# Minibinder mutations against an invasion associated locus B family protein

The target was an invasion associated locus B family protein from Microcoleaceae.

Target sequence: MKRVRWLSGVLSLGMLSFTLATVGTQVAHAQRAIPWSDMNCQVQGWWRNLREDIVIGRELYTSVLRIYPGTSLTCKLPGGQASLRLEFVIPETKAPIQLDVYVDGNQVASRTGKNGKLHTMLVDVSNGKSLSLDIDCAEATGCIDHGGLRNIMDGYNFIKFQIEPGASSPGSL

Starting binder sequence: LKYTFEELEQMAQSASDEELKKFYRKLVPQKSDDYTDEGIQKMAFFYYLYKEMKKRGVKYDHKKQ

In silico complex, binder last:
């Protein structure tokens, strides 16, 4: 079978083009994301599920999770290939976020996220056992407004917070 | 309002390690939609308790459910 095992299969059977599409489809359906609601975590801090529409400039975002500053999460990981996907928006009136990500006690990502925009983090958590996140204001005065009580503890709104097991192509590292 | 943020911070900073854990335990189960002035004070106090516990190396965790 040294001749042309892959190319020969494709060329000799023109109808096998659907086979390549089938393979791609199979990979796309192989693994489900693990959303925040299904994650097994220990928490020091506060969070809540909240569906809220947020406008930043001329764009509308819908959050599904609020995590309050001063929160530390430690969650079980599924093992194998996996990524953490975080998508969050920070209104212009809210303090910048400090978000640090640890896998098995080692910092693997850090974000100082400016207010007034969407942030996306995609973090490799492959072969980890434990995921830790620290979520806080980047500046202490930003969490506590000396002039007003209500606006400082609104929390950070997440559009997406999930573990994504595997890759879309399991053989592609 | 009952306490200022400065008073809440000072209460956390003045507490013993056991008092920090006790206060933290009392506040952690409150996953309510309580955005009243009292609820905001509890969240602010919770923030100061956590910051002080982290500074001292005092741990108290709870499950996410």
């Amino acid at each position: 079978m040294k001749r042309v095992r892959w190319l020969s299969g494709v060329l000799s059977l023109g109808m096998l083009s659907f086979t390549l599409a089938t393979v791609g489809t199979q990979v796309a359906h192989a693994q489900r994301a693990i959303p925040w609601s299904d994650m097994n975590c220990q928490v020091q801090g506060w969070w809540r599920n909240l569906r809220e529409d947020i406008v930043i400039g001329r764009e509308l975002y819908t959050s599904v999770l609020r995590i309050y500053p001063g929160t530390s999460l430690t969650c079980k990981l599924p093992g194998g290939q996996a990524s953490l996907r975080l998508e969050f928006v920070i209104p212009e009136t809210k303090a910048p976020i400090q978000l640090d990500v640890y896998v098995d006690g080692n910092q693997v990502a850090s974000r100082t996220g400016k207010n007034g925009k969407l942030h996306t983090m995609l973090v490799d958590v492959s072969n980890g056992k434990s995921l830790s996140l620290d979520i806080d204001c980047a500046e202490a005065t930003g969490c506590i407004d000396h002039g007003g009580l209500r606006n400082i503890m609104d929390g950070y709104n997440f559009i997406k917070f999930q573990i994504e097991p595997g890759a879309s192509s399991p053989g592609s590292l | 309002l009952k306490y200022t943020f400065e008073e809440l911070e000072q209460m956390a900073q003045s507490a013993s390690d056991e008092e920090l854990k006790k206060f933290y335990r009392k506040l952690v189960p409150q996953k309510s939609d309580d955005y009243t002035d009292e609820g905001i004070q509890k969240m602010a106090f919770f923030y100061y308790l956590y910051k002080e516990m982290k500074k001292r190396g005092v741990k108290y965790d709870h499950k996410k459910q």

All structures and effects on binding described here were predicted by computation, and none was measured experimentally.

## Design 1: Asp61Ser

Asp61Ser was predicted to be neutral relative to the starting binder, which remained the working design. In this binder loop, aspartate had only grazed target Gln42, Val43 and Gln44, and serine grazed Gln44 alone. The binder shifted, trading some polar contacts for packing against target Gln44 and Trp46.

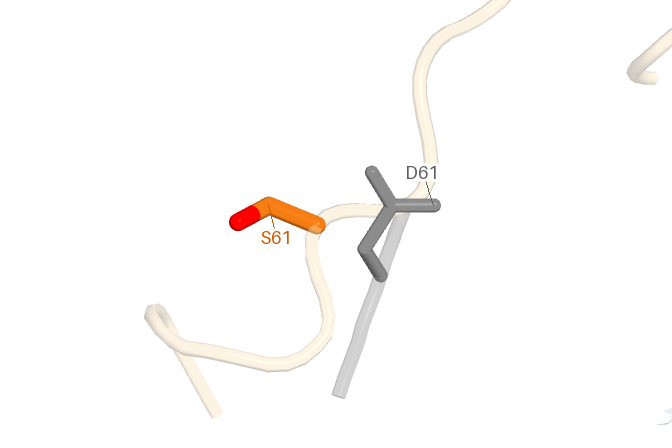
Asp61Ser, with the old binder overlaid on the new pose, the old side chain gray and the new one orange; target residues, blue in other close-ups, are too distant to appear. Here and below, any dashes link polar atoms that lie close in one sampled model; some don't hold up in repeat predictions, and the text doesn't count them.

## Design 2: Met43Gln + His62Ile

With Met43Gln + His62Ile, the modelled interaction stayed about as strong. In helix 3, glutamine kept methionine's packing against target Trp46, Tyr68 and Met153 and added a hydrogen bond to the target Ile152 backbone. In the binder's tail, isoleucine lost histidine's hydrogen bonds to target Val43, and the pose moved. Gains and losses may have offset each other.

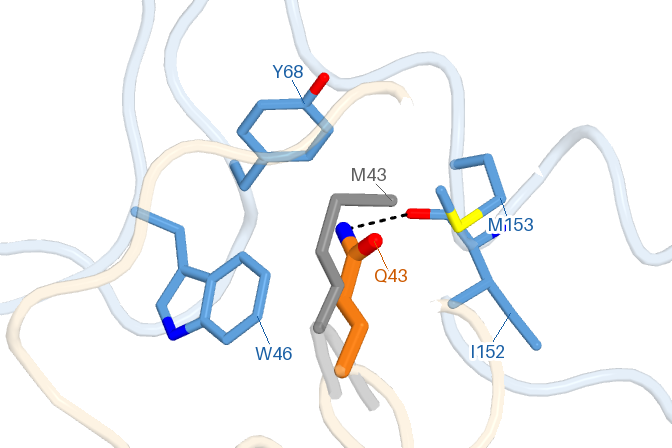
Met43Gln beside target Trp46, Tyr68, Ile152 and Met153.

## Design 3: Tyr47Arg

Tyr47Arg was predicted to impair binding. The helix 3 tyrosine had rested against target Pro69, Gly70, Cys143 and Ile144 while hydrogen-bonding to Asp136. The arginine variant could not be placed reliably, so its contacts were unknown. A flexible, charged side chain probably suited this largely nonpolar patch less well than an aromatic ring.

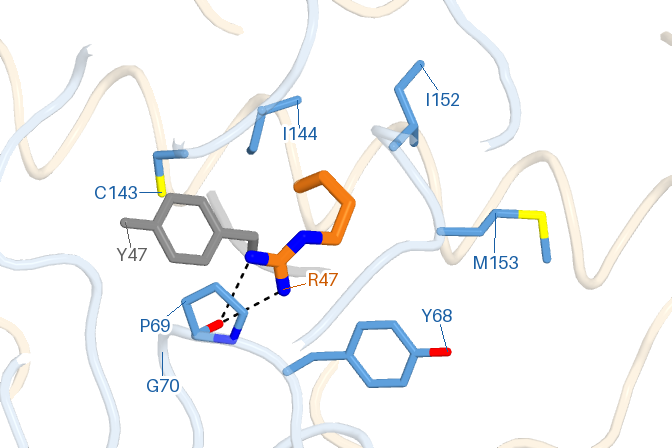
Tyr47Arg among target residues including Pro69, Gly70, Cys143 and Ile144.

## Design 4: His62Val

The His62Val design was expected to bind about as well as the working design. Histidine had packed against target Val43 and hydrogen-bonded to its backbone, whereas valine, in a shifted pose, only brushed target Gln42. The contacts did not explain why this loss was tolerated.

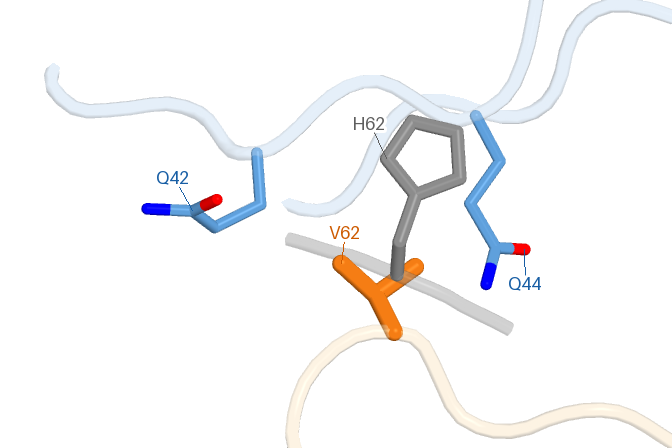
His62Val near target Gln42 and Gln44, with the old binder overlaid on the new pose.

## Design 5: Tyr50Arg + Met53Asn

Tyr50Arg + Met53Asn, both in helix 3, weakened the modelled interaction. Tyrosine had covered target Gln44, Gly70 and Ser72, while methionine had scarcely reached Gln44. Neither replacement had a dependable predicted position. Losing the tyrosine's packing was a plausible cause, but the paired mutations could not be separated.

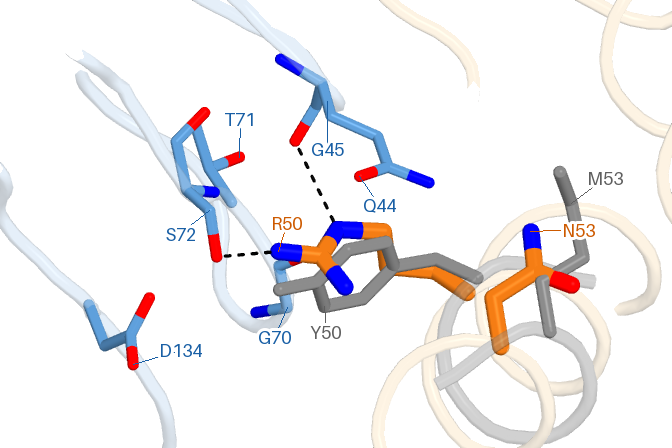
Tyr50Arg + Met53Asn near target Gln44, Gly70, Ser72 and Asp134.

## Design 6: Tyr48Leu

Tyr48Leu left predicted binding about unchanged. The smaller helix 3 side chain gave up most of tyrosine's contact with target Ile144. The binder resettled, losing salt bridges to target Arg48 and Asp134 but gaining contacts with Gly45, Trp46 and Asp136, which may have compensated.

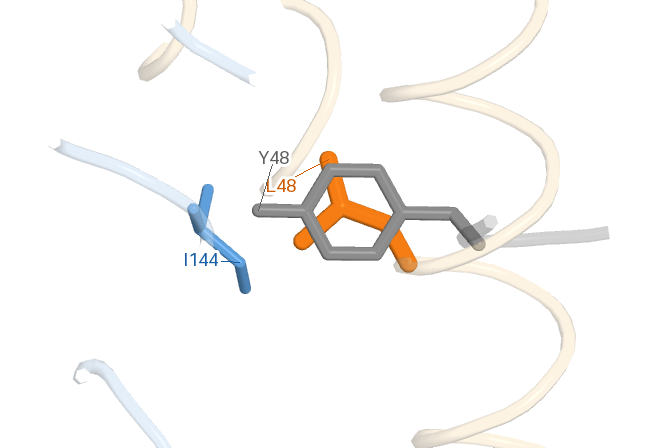
Tyr48Leu beside target Ile144.

## Design 7: Lys64Gly

Lys64Gly was predicted to be neutral. This tail lysine had lain against target Trp36, Met39, Cys41 and Trp47, with hydrogen bonds to the target backbone. Glycine held no lasting contact, and in the shifted pose binder His62 also lost its backbone pairing with target Val43. Binder Ile40 gained packing against target Met153, but the result suggested that the tail contributed less than its contacts implied.

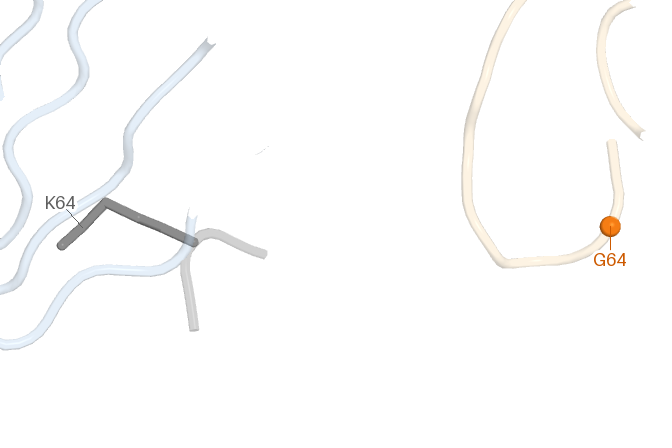
Lys64Gly, with the old binder overlaid on the new pose and no target residue near enough to show.

## Design 8: Lys31Met

Lys31Met was predicted to improve binding greatly. In the loop before helix 3, lysine had only skimmed target Trp46, whereas methionine packed against it. Binder Ile40 also gained contact with target Met153. Methionine's flexible, uncharged side chain can cover an indole ring without the cost of burying a charge, which probably explained the gain. This became the working design.

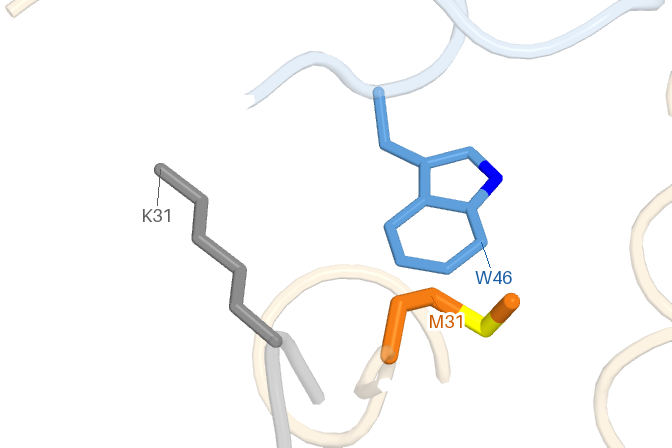
Lys31Met beside target Trp46, with the old binder overlaid on the new pose.

## Design 9: Tyr60Val

Adding Tyr60Val made little difference to the modelled interaction. The tail tyrosine had made only glancing contact with target Val43 and Gln44. Valine hydrogen-bonded to Gln44 through its own backbone, while binder Tyr47 lost packing against target Pro69 and Gly70. The ring at position 60 appeared dispensable.

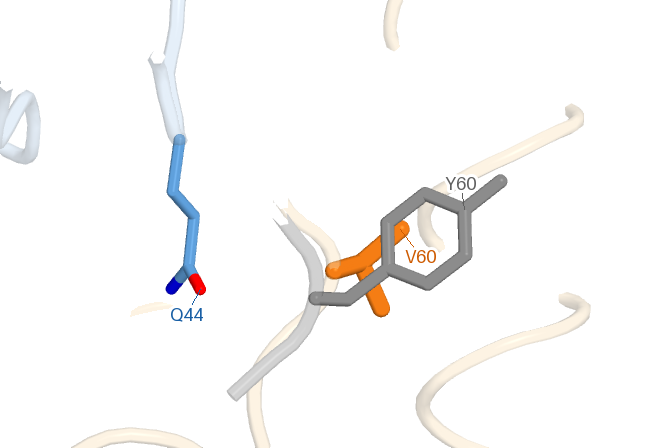
Tyr60Val beside target Gln44.

## Design 10: His62Met

His62Met was expected to give neither a stronger nor a weaker binder. Methionine lay along target Gln42, Val43 and Gln44 without histidine's hydrogen bonds, and binder Lys63 took over the backbone pairing with Val43. The salt bridge from binder Lys51 to target Asp136 disappeared with no evident net cost.

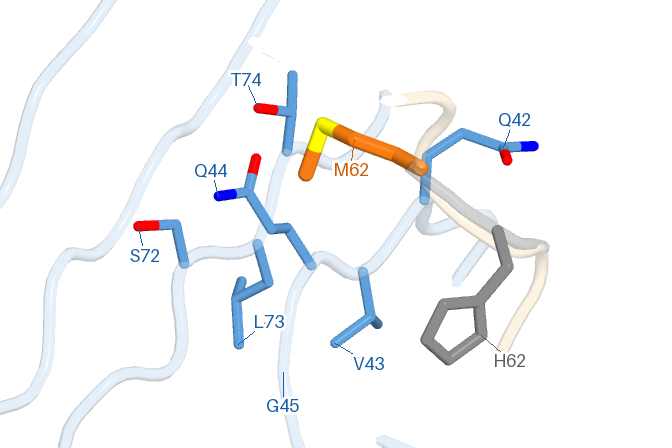
His62Met with nearby target residues, including Gln42, Val43 and Gln44.

## Design 11: Asp33Glu + Asp61Tyr

The modelled interaction got stronger with Asp33Glu + Asp61Tyr. At loop position 33, glutamate kept aspartate's salt bridges to target Arg48 and Arg66 and its hydrogen bond to Tyr68, and its longer chain added packing against Arg48 and Tyr68. At position 61, aspartate had packed only against target Gln42, while tyrosine also covered Val43 and Gln44. Either gain in packing could have been responsible, and both mutations joined Lys31Met in the working design.

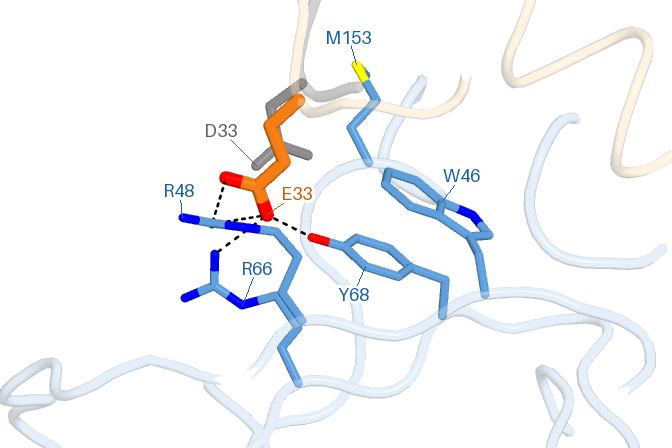
Asp33Glu among target Trp46, Arg48, Arg66, Tyr68 and Met153.

## Design 12: Tyr50His + Lys51Tyr

Tyr50His + Lys51Tyr was predicted to be strongly deleterious. Binder Tyr50 had packed against target Gln44, Gly70 and Thr71 and hydrogen-bonded to Ser72, but histidine engaged only Gly70. Tyrosine at 51 gave up lysine's salt bridge to target Asp136 and found no stable partner. Binder Phe5 and Tyr47 also lost some packing. Either mutation could have driven the decline.

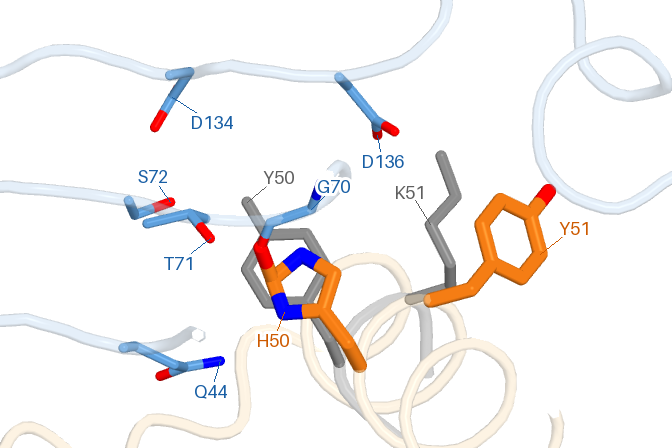
Tyr50His + Lys51Tyr near target Gln44, Gly70, Ser72 and Asp136.

## Design 13: Tyr50Phe + His62Asn

The Tyr50Phe + His62Asn design was expected to be a weaker binder. Lacking tyrosine's hydroxyl, phenylalanine lost the hydrogen bond to target Ser72, and it rested on Gly45 and Gly70 without packing against Gln44 or Thr71. Asparagine kept the backbone pairing with target Val43 but lost histidine's packing against Val43 and Trp47. Binder Phe46 also came away from target Gly45 and Trp46. The cost could not be assigned to either mutation alone.

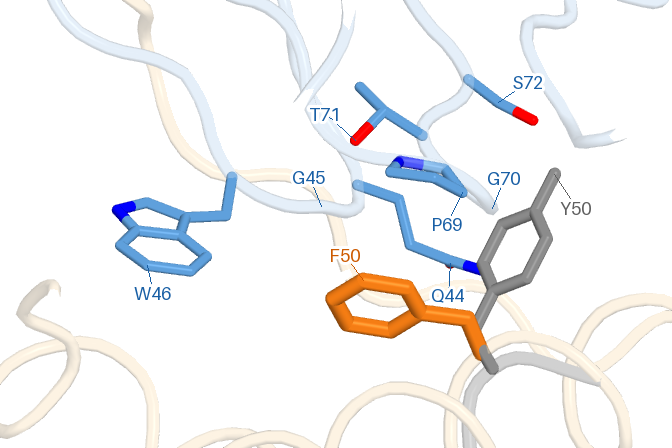
Tyr50Phe near target Gln44, Gly45, Gly70, Thr71 and Ser72.

## Design 14: Ala44Val

Ala44Val had no appreciable effect on predicted binding. In helix 3, alanine had hardly reached target Ile144 and Ile152, while valine packed against Ile144. Binder Ile40 and Tyr47 gained contacts with target Leu149 and Ile152, respectively. There seemed to be room for extra nonpolar bulk but little benefit from it, and the mutation was not kept.

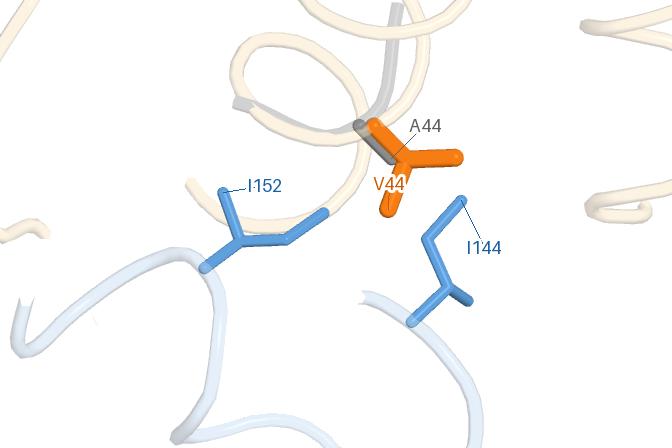
Ala44Val beside target Ile144 and Ile152.

## Design 15: Tyr50Phe + Lys64Arg

With Tyr50Phe + Lys64Arg, the modelled interaction got much weaker. Phenylalanine kept only target Gly70, losing Gln44, Thr71 and the hydrogen bond to Ser72. Arginine largely reproduced lysine's contacts, including hydrogen bonds to the backbone of target Trp36, Ser37, Met39 and Cys41. This pointed toward position 50 as the cause, although neither mutation was tested alone.

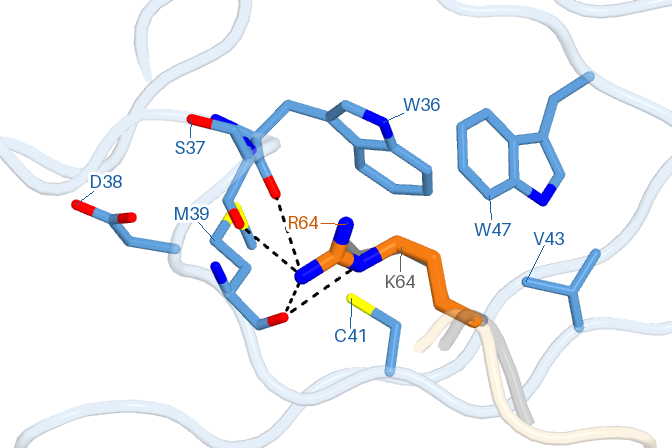
Lys64Arg among target Trp36, Ser37, Met39, Cys41 and Trp47.

## Design 16: Tyr50Leu

Tyr50Leu was predicted to be beneficial and entered the working design. Leucine gave up target Thr71 and the hydrogen bond to Ser72, but kept packing against Gln44 and Gly70 and added Gly45. Binder Ile40 and Tyr47 gained contacts with target Leu149 and Ile152, respectively, while binder Lys51 lost its salt bridge to target Asp136.

Neither a ring nor a hydroxyl therefore seemed necessary at position 50. Fit against target Gln44 may have mattered more, since tyrosine and leucine packed there while histidine and phenylalanine did not.

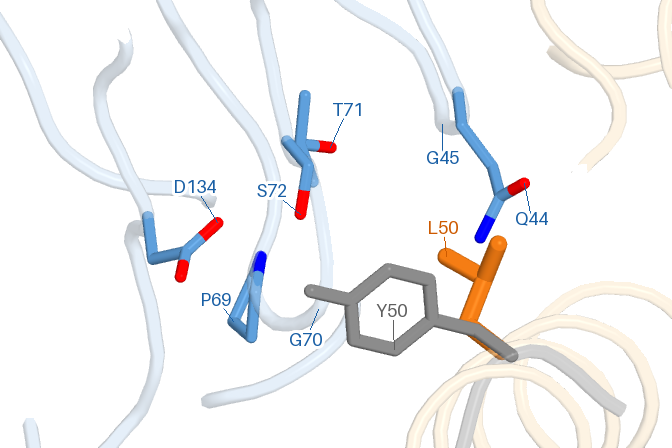
Tyr50Leu near target Gln44, Gly45, Gly70 and Ser72.

## Lys31Met + Asp33Glu + Tyr50Leu + Asp61Tyr

The best design overall combined these four mutations. It was expected to be a much stronger binder than the starting design, and its interface was predicted with confidence.

Final binder sequence: LKYTFEELEQMAQSASDEELKKFYRKLVPQMSEDYTDEGIQKMAFFYYLLKEMKKRGVKYYHKKQ

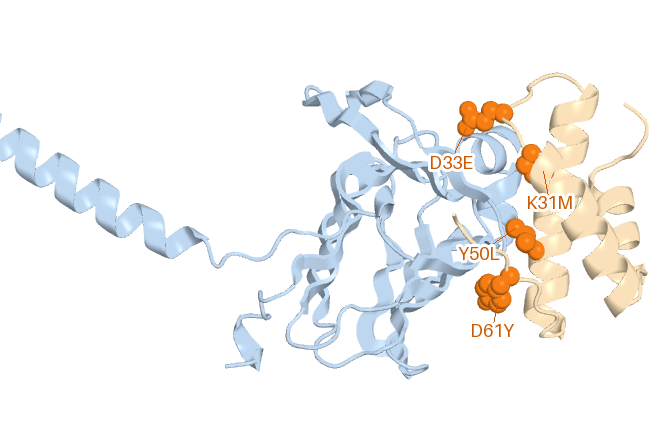
The whole final complex, with the target pale blue, the binder pale orange and the mutated side chains as orange spheres.

## What the predictions favored

The predictions favored a nonpolar face on binder helix 3. Its Met43 and Phe46 met target Trp46, its Ile40 and Tyr48 joined binder Phe5 over target Leu149 and Ile144, and its Tyr47 combined ring packing with a hydrogen bond to target Asp136. At position 50, leucine against target Gln44, Gly45 and Gly70 was the best residue tried.

In the preceding loop, methionine at 31 against target Trp46 gave the largest predicted gain from one mutation. Glutamate at 33, facing target Arg48 and Arg66, was favored jointly with tyrosine at 61, which lay along the target strand from Gln42 to Gln44. The binder's tail otherwise tolerated the single mutations tried at 60, 62 and 64.

The predictions argued against arginine at binder position 47. They also disfavored every design with arginine, histidine or phenylalanine at 50, though each of those carried a second mutation that may have shared the cost.